Side-chain swaps in a minibinder against endoribonuclease YbeY

The target was endoribonuclease YbeY from an unclassified Candidatus Omnitrophota bacterium.

Target sequence: MKIIIKNLQKKIPINPKRIKSAVLKALSSPHASLKYNKTIKEGRGEITFCFVNDKKIKSLNREFLHKNYSTDVLSFDFSTQGKEIFADVVISTDTAVRNATIYKTSSLYEVYLYVVHGTLHLLGYDDKTKEQRKIMDQKAKEILKYVITKD

Starting binder sequence: SEVTYTLTAEEELARLEQQLADLFAEVEADGGGEMSDDQVIRLKKLFLQLAIYKDNEEVTIIIFEDN

Co-folded model of the target and the binder:
């Protein structure tokens, strides 16, 4: 698995090794009937994570998706069906800072949460209904307990 | 393994623009007809990546690969 991290912001000190760990834990967790299961087990695929500000993520969301998605994370899946993961995940660190205040967490915790959410989306998790969001949030929090406690 | 680069956005844009030129040369070599599905996917990713660097100054790129 190739993991590329492109850091275009200076507000939050990104820890690349922890981002890698969060992604790999999400990919190795048991997921029923998910995309790319065979190629992931073979260590194949490429995911690029881009860390940007609110201005950039809002611009990308408007230009490429034309949708009212959350501004915290955008996932762009370029994969061909039946082939390995090939995708870009864009994360706003400005949103991470704000949500840390709102939810009384840390900015780094929010960044790791968005990395895991973006990865789960690529695996076929959905967030269009309240039930789907609850399932995705629960799975993401379970994965994050492993990433954070391994320090 | 881990590789780290610190680049200007201009340097990364130039790299992406070269990849775009290579893609168009590939299409011309195929007879200049419709792009394949793979070529369309590569084009969409290149446009996203070009938009990411617009109006930025610097990027740090870290690559993790398994051997």
């Amino acid at each position: 698995m190739k993991i590329i991290i492109k850091n275009l912001q200076k507000k939050i000190p990104i820890n690349p090794k922890r981002i890698k760990s969060a992604v790999l834990k999400a990919l190795s967790s048991p997921h029923a009937s998910l995309k790319y299961n065979k190629t992931i087990k073979e260590g194949r695929g490429e995911i690029t994570f881009c860390f940007v500000n609110d201005k950039k993520i809002k611009s990308l969301n408007r230009e490429f998706l034309h949708k009212n998605y959350s501004t915290d994370v955008l996932s762009f899946d370029f994969s061909t069906q039946g082939k390995e993961i090939f995708a870009d995940v864009v994360i706003s660190t400005d949103t991470a800072v704000r949500n840390a205040t709102i939810y009384k967490t840390s900015s780094l915790y929010e960044v790791y949460l968005y990395v895991v959410h973006g990865t789960l989306h690529l695996l076929g998790y959905d967030d269009k209904t309240k039930e789907q969001r609850k399932i995705m949030d629960q799975k993401a929090k379970e994965i994050l307990k492993y990433v954070i406690t391994k320090d | 393994s881990e590789v780290t680069y610190t680049l200007t956005a201009e340097e990364e844009l130039a790299r992406l623009e070269q990849q775009l030129a290579d893609l168009f040369a590939e299409v011309e070599a195929d007879g200049g007809g419709e792009m394949s599905d793979d070529q369309v996917i590569r084009l969409k990713k290149l446009f996203l990546q070009l938009a990411i660097y617009k109006d930025n100054e610097e990027v740090t790129i870290i690559i993790f690969e398994d051997n």

All structures and binding effects were computed rather than measured, and may be mistaken.

In step 1, the swap A51Q in the binder's second helix decreased predicted affinity, so the starting design remained the baseline. Like alanine, glutamine made a backbone hydrogen bond to target K56 and lay against target F64, and it also reached target L60. The contacts did not explain the loss, although a longer polar side chain may fit poorly beside these nonpolar residues.

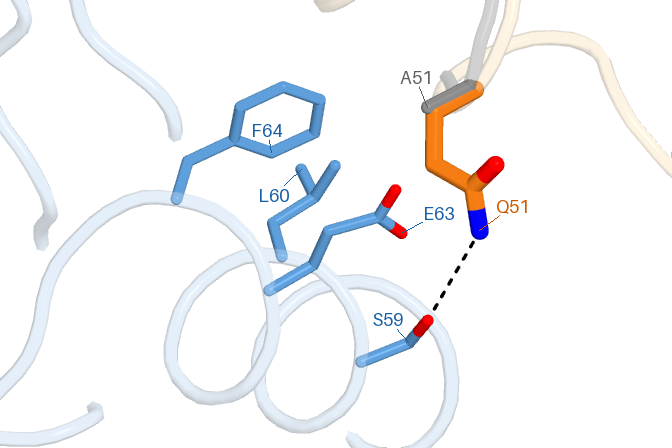
Binder swap A51Q near target L60, E63 and F64, with the old side chain gray, the new one orange and target residues blue. Here and below, any dashes link polar atoms that lie close in one sampled model; some don't hold up in repeat predictions, and the text doesn't count them.

Step 2, I62F in the binder's second strand, left predicted binding about the same and was not kept. Both side chains rested against target I5 and P16, and the backbone stayed hydrogen-bonded to that of target I5. The larger ring found no new partner.

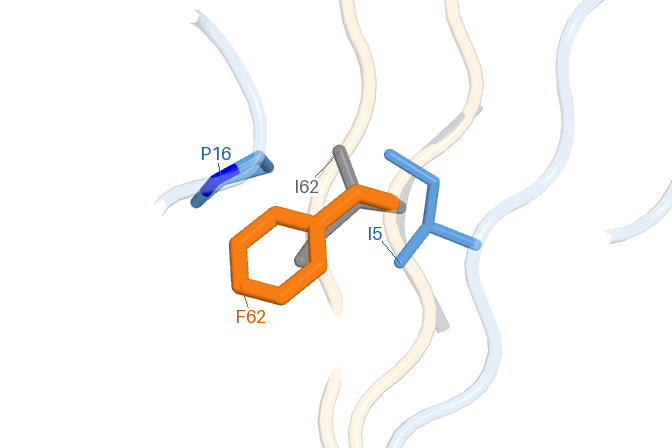
Binder swap I62F beside target I5 and P16.

Step 3 paired I52R with E58H, gave a large predicted loss and was discarded. Binder I52 had nestled against target L8, C50 and L60. Arginine gave up L8 and formed a salt bridge with target D88, but brought its positive charge near target K6, which lost its hydrogen bonds to binder Q49 and Y53. Histidine also lacked the salt bridge from binder E58 to target K10, so either swap could have been responsible.

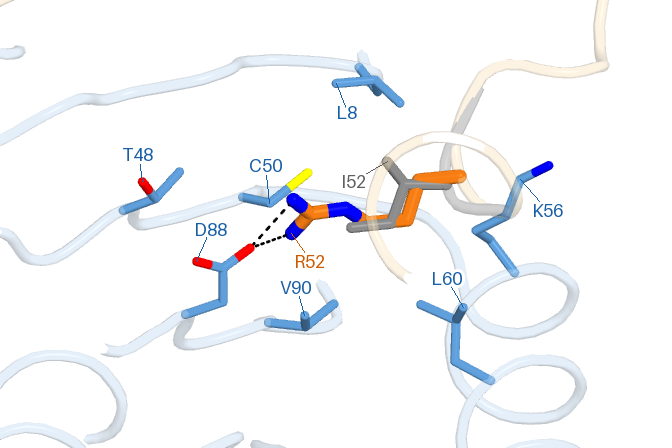
Binder swap I52R among target L8, C50, K56, L60 and D88.

With I62T in step 4, the design was predicted to bind better and became the baseline. Threonine preserved the backbone pairing with target I5 and the contact with target P16, while shedding the side-chain packing against I5. Nearby, binder F64 gained contact with target I3. Threonine favors strands and tolerates water, which may suit a partly exposed position.

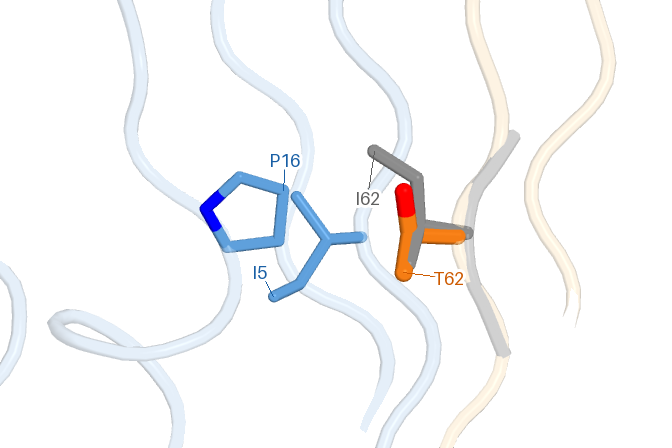
Binder swap I62T with target I5 and P16.

Step 5 combined I52V and E58D, and the predicted effect was negative. Valine touched the same target residues as isoleucine, L8, C50 and L60, though perhaps less snugly. Aspartate only grazed target K10, losing the salt bridge, and binder F64 lost its packing against target I3. Each swap removed one carbon, suggesting that reach mattered at one or both sites. Neither was kept.

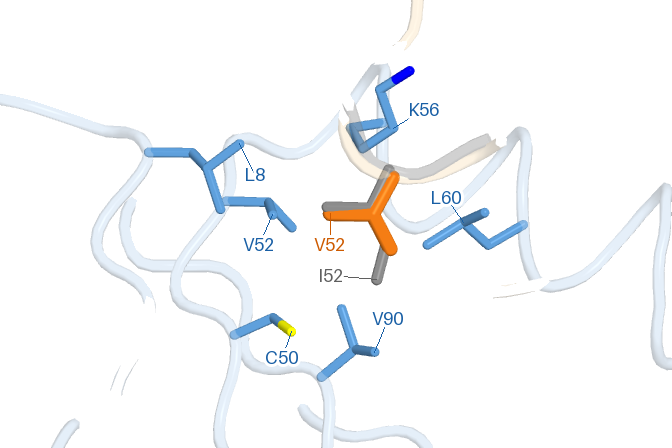
Binder swap I52V near target L8, C50 and L60.

The swaps of step 6, F47L and L48D, were expected to hurt greatly and were dropped. Binder residue 47 only brushed target F64 in either form. Binder L48, however, had sat against target F64, F76, F78 and D88. Aspartate there lost the F64 contact and placed a negative charge close to D88. Repulsion and lost hydrophobic packing were plausible causes, although L48D was not tested alone.

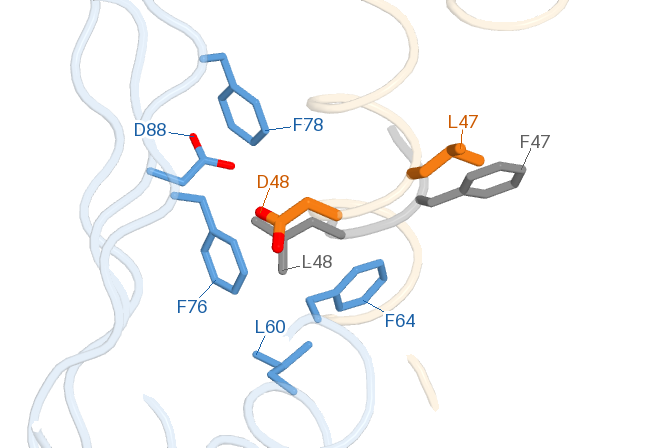
Binder swaps L48D and F47L with target F64, F76, F78 and D88.

In step 7, N56G and I61F together decreased predicted affinity sharply, and the baseline stood. Glycine removed the contact between binder loop residue 56 and target L8, and may have loosened the loop. Phenylalanine lay against target K6 as isoleucine had, but replaced a compact, beta-branched strand residue with a bulky ring. This step could not separate the two effects.

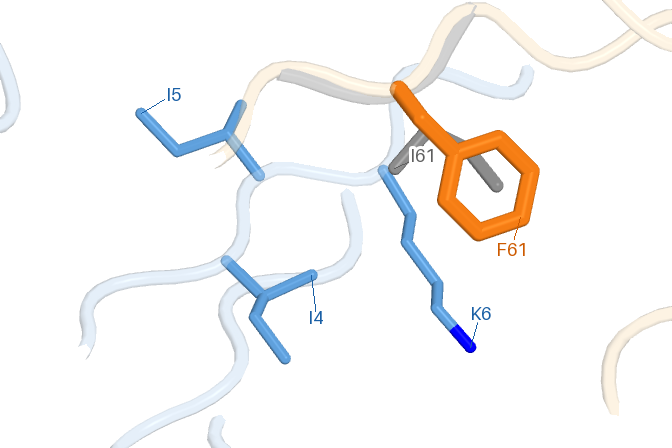
Binder swap I61F alongside target I4, I5 and K6.

Step 8 introduced L48W and F64R, for a large predicted loss. Tryptophan retained the partners of leucine, added target L60 and V90, and hydrogen-bonded to target D88. Binder F64 had spread across target I3, I5, P16, K17 and K20, whereas arginine kept the backbone pairing but leaned only on the similarly charged K20. Losing this aromatic cover probably hurt, though tryptophan may also have crowded its site. Both swaps were set aside.

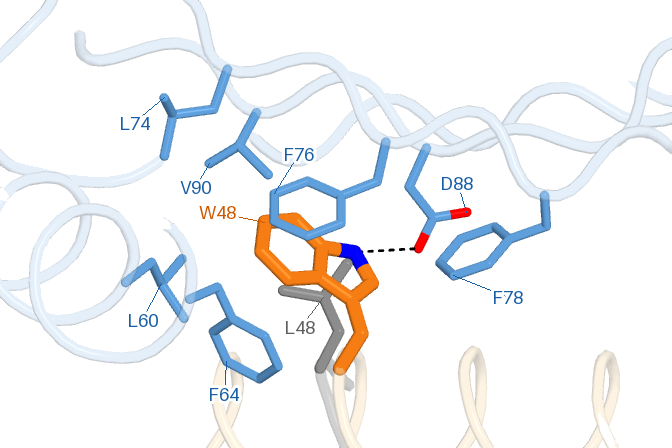
Binder swap L48W among target L60, F64, F76, F78, D88 and V90.

E2G and T62R, in step 9, had essentially no predicted effect and were not retained. Binder E2 had only skimmed target K17, so glycine removed little. Arginine left target P16, and its backbone paired with target N7 instead of I5. Binder I61 gained target L8 while binder N56 lost it, among other changes, suggesting that the strand had slid into a comparably favorable position.

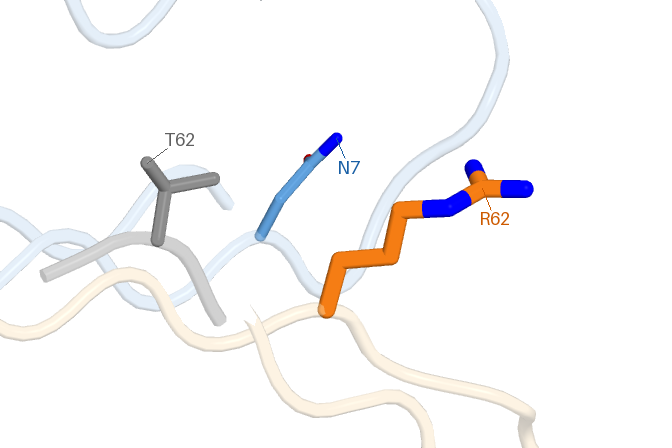
Binder swap T62R near target N7, with the old binder superimposed on the new pose.

The design in step 10, carrying K44Y and V59F, was predicted to bind much worse and was rejected. Tyrosine kept the contact of lysine with target F78 and added packing against target F64 and a hydrogen bond to its backbone. Binder V59 had touched target K6 and L8, but phenylalanine touched only L8, and the salt bridge from binder E58 to target K10 disappeared. The ring may have disturbed the strand, though neither swap was isolated.

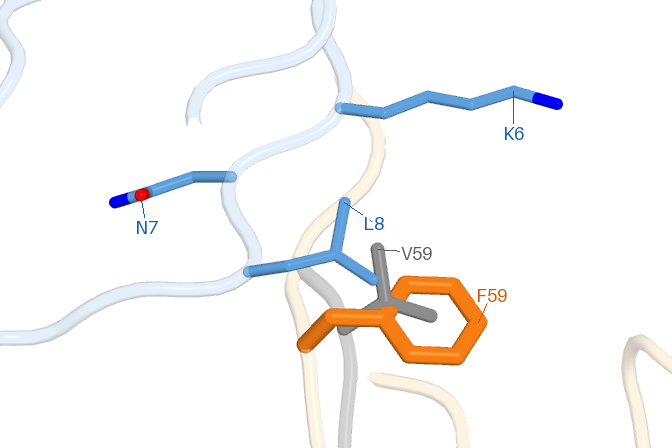
Binder swap V59F beside target K6, N7 and L8.

Step 11 combined D37E and I41Q in the second helix, and predicted affinity held roughly steady. Glutamate reached target T80, where aspartate had made no lasting contact. Glutamine kept one partner of isoleucine, target F78, but lost target F86, which binder R42 picked up. These changes may have offset each other, and the baseline stayed.

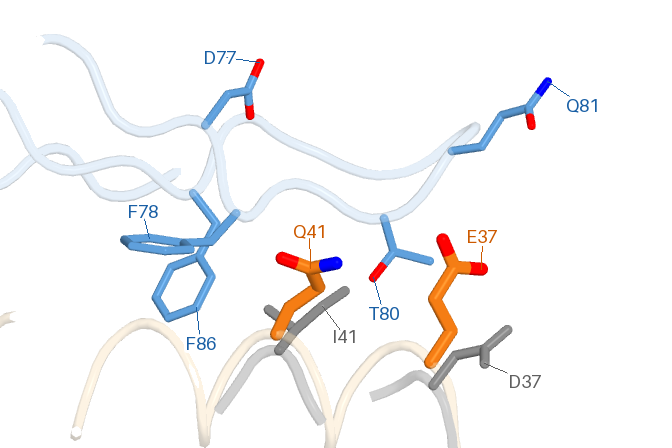
Binder swaps I41Q and D37E near target F78, T80 and F86.

Step 12 tested I41Q alone, and the predicted effect was again neutral. Binder R42 once more took over the contact with target F86, while binder D38 gained a hydrogen bond to target T80 and a salt bridge with target K83. Neighboring residues seemed able to compensate at this end of the helix. The swap was not carried forward.

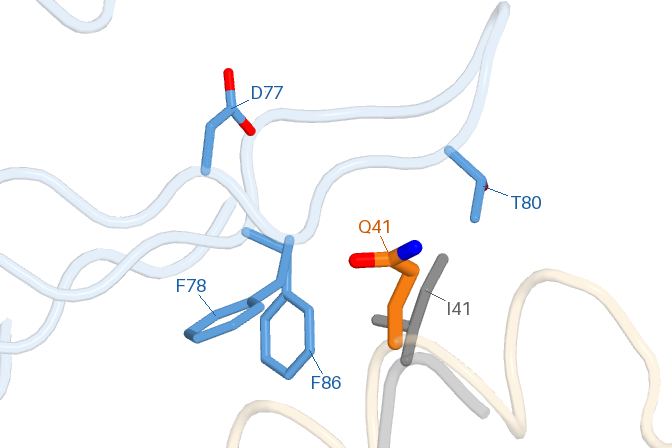
Binder swap I41Q with target F78, T80 and F86.

In step 13, I61Y produced a large predicted loss and was discarded. Tyrosine kept the contact of isoleucine with target K6 and added target I4, so the contacts offered no explanation. Together with step 7, this suggested that binder position 61 accommodated aromatic rings poorly, perhaps because a beta-branched residue better supported the paired strand.

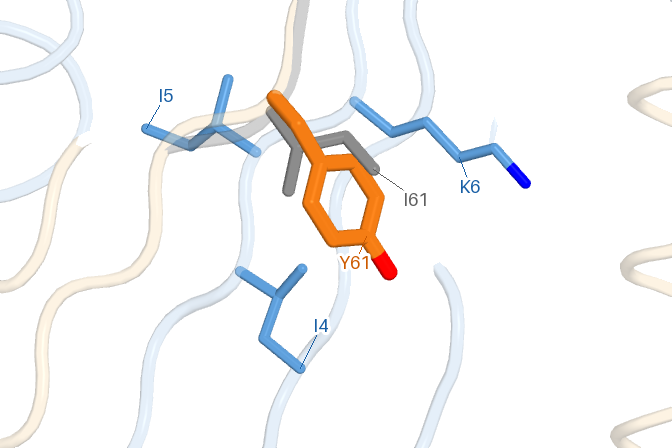
Binder swap I61Y alongside target I4, I5 and K6.

F47Y and Q49D, in step 14, were together expected to help, and both entered the baseline. Tyrosine settled against target F64, which phenylalanine had hardly reached. Binder Q49 had hydrogen-bonded to target K6 and D88; aspartate instead formed a salt bridge with K6 while sitting near the like charge of D88. Binder D66 gained a hydrogen bond to the backbone of target M1, but binder E12 and K45 lost their respective salt bridges with target K6 and E46. Either swap could have supplied the net benefit.

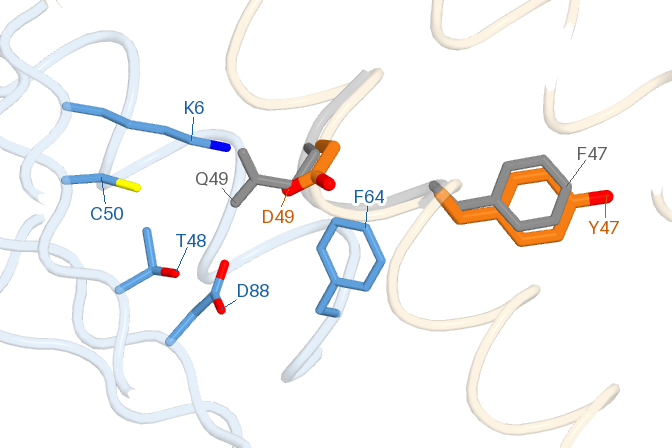
Binder swaps Q49D and F47Y with target K6, F64 and D88.

Step 15 added Y53V and N56W, and predicted affinity increased, making this design the baseline. Valine gave up the hydrogen bond of tyrosine to target K6 and most of its contact with target L8. Tryptophan extended over target L8, V52, N53 and K56, where asparagine had met only L8. Target K6 switched its salt bridge from binder D49 back to E12, and binder I52 lost target L8. The broad ring plausibly outweighed these losses, perhaps using room freed by valine, but the swaps were only tested together.

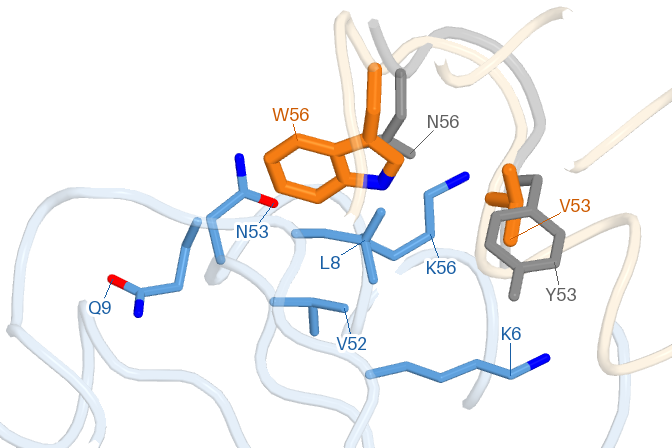
Binder swaps N56W and Y53V among target K6, L8, V52, N53 and K56.

For K44F with T62F in step 16, the predicted effect was negative, and neither was kept. Binder residue 44 added target F64 to its contact with target F78, and residue 62 regained packing against target I5 while keeping P16. Earlier, phenylalanine at 62 had matched isoleucine, which threonine surpassed, so losing threonine could account for the result. A contribution from K44F remained possible.

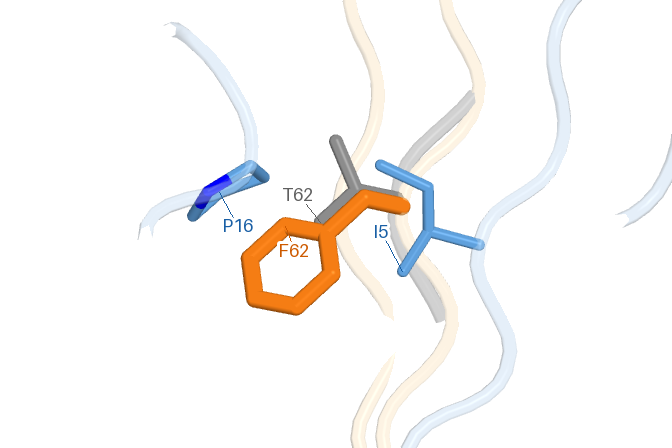
Binder swap T62F beside target I5 and P16.

The best design was that of step 15, which carried F47Y, Q49D, Y53V, N56W and I62T. It was predicted to bind much better than the starting design, with a confidently modelled interface.

Final binder sequence: SEVTYTLTAEEELARLEQQLADLFAEVEADGGGEMSDDQVIRLKKLYLDLAIVKDWEEVTITIFEDN

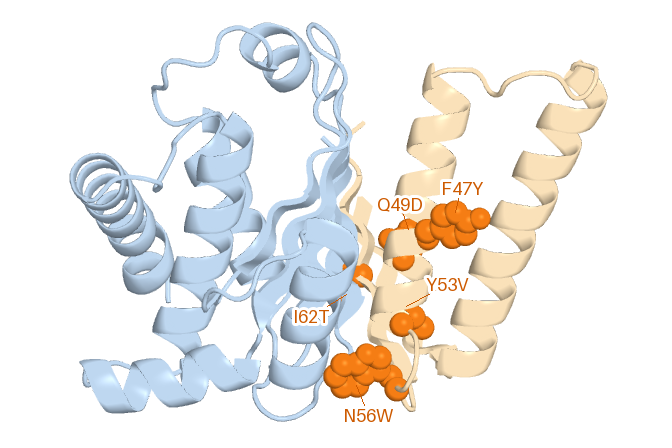
The final complex, with the target pale blue, the binder pale orange and side chains differing from the start shown as orange spheres.

Overall, the predictions favored a binder that paired a strand with target I3, I5 and N7 and laid a helix across the hydrophobic surface around target L60, F64, F76 and F78. On the binder helix, the preferred residues were leucine at 48, a small alanine at 51 and isoleucine at 52. Tyrosine at 47 with aspartate at 49 was favored as a pair, as was valine at 53 with a broad tryptophan at loop position 56. Along the binder strand, the preferred set was a glutamate at 58 long enough to reach target K10, beta-branched nonpolar residues at 59 and 61, a polar residue such as threonine at 62, and phenylalanine at 64. Binder position 41 tolerated a polar replacement.

Single swaps argued against glutamine at binder position 51 and tyrosine at 61. Paired swaps argued, less specifically, against charges at 48, 52 and 64, shorter side chains at 52 and 58, glycine at 56, and aromatic rings at 44 and 59. Larger side chains often touched more of the target without any predicted gain, so shape and chemistry appeared to matter more than added contact.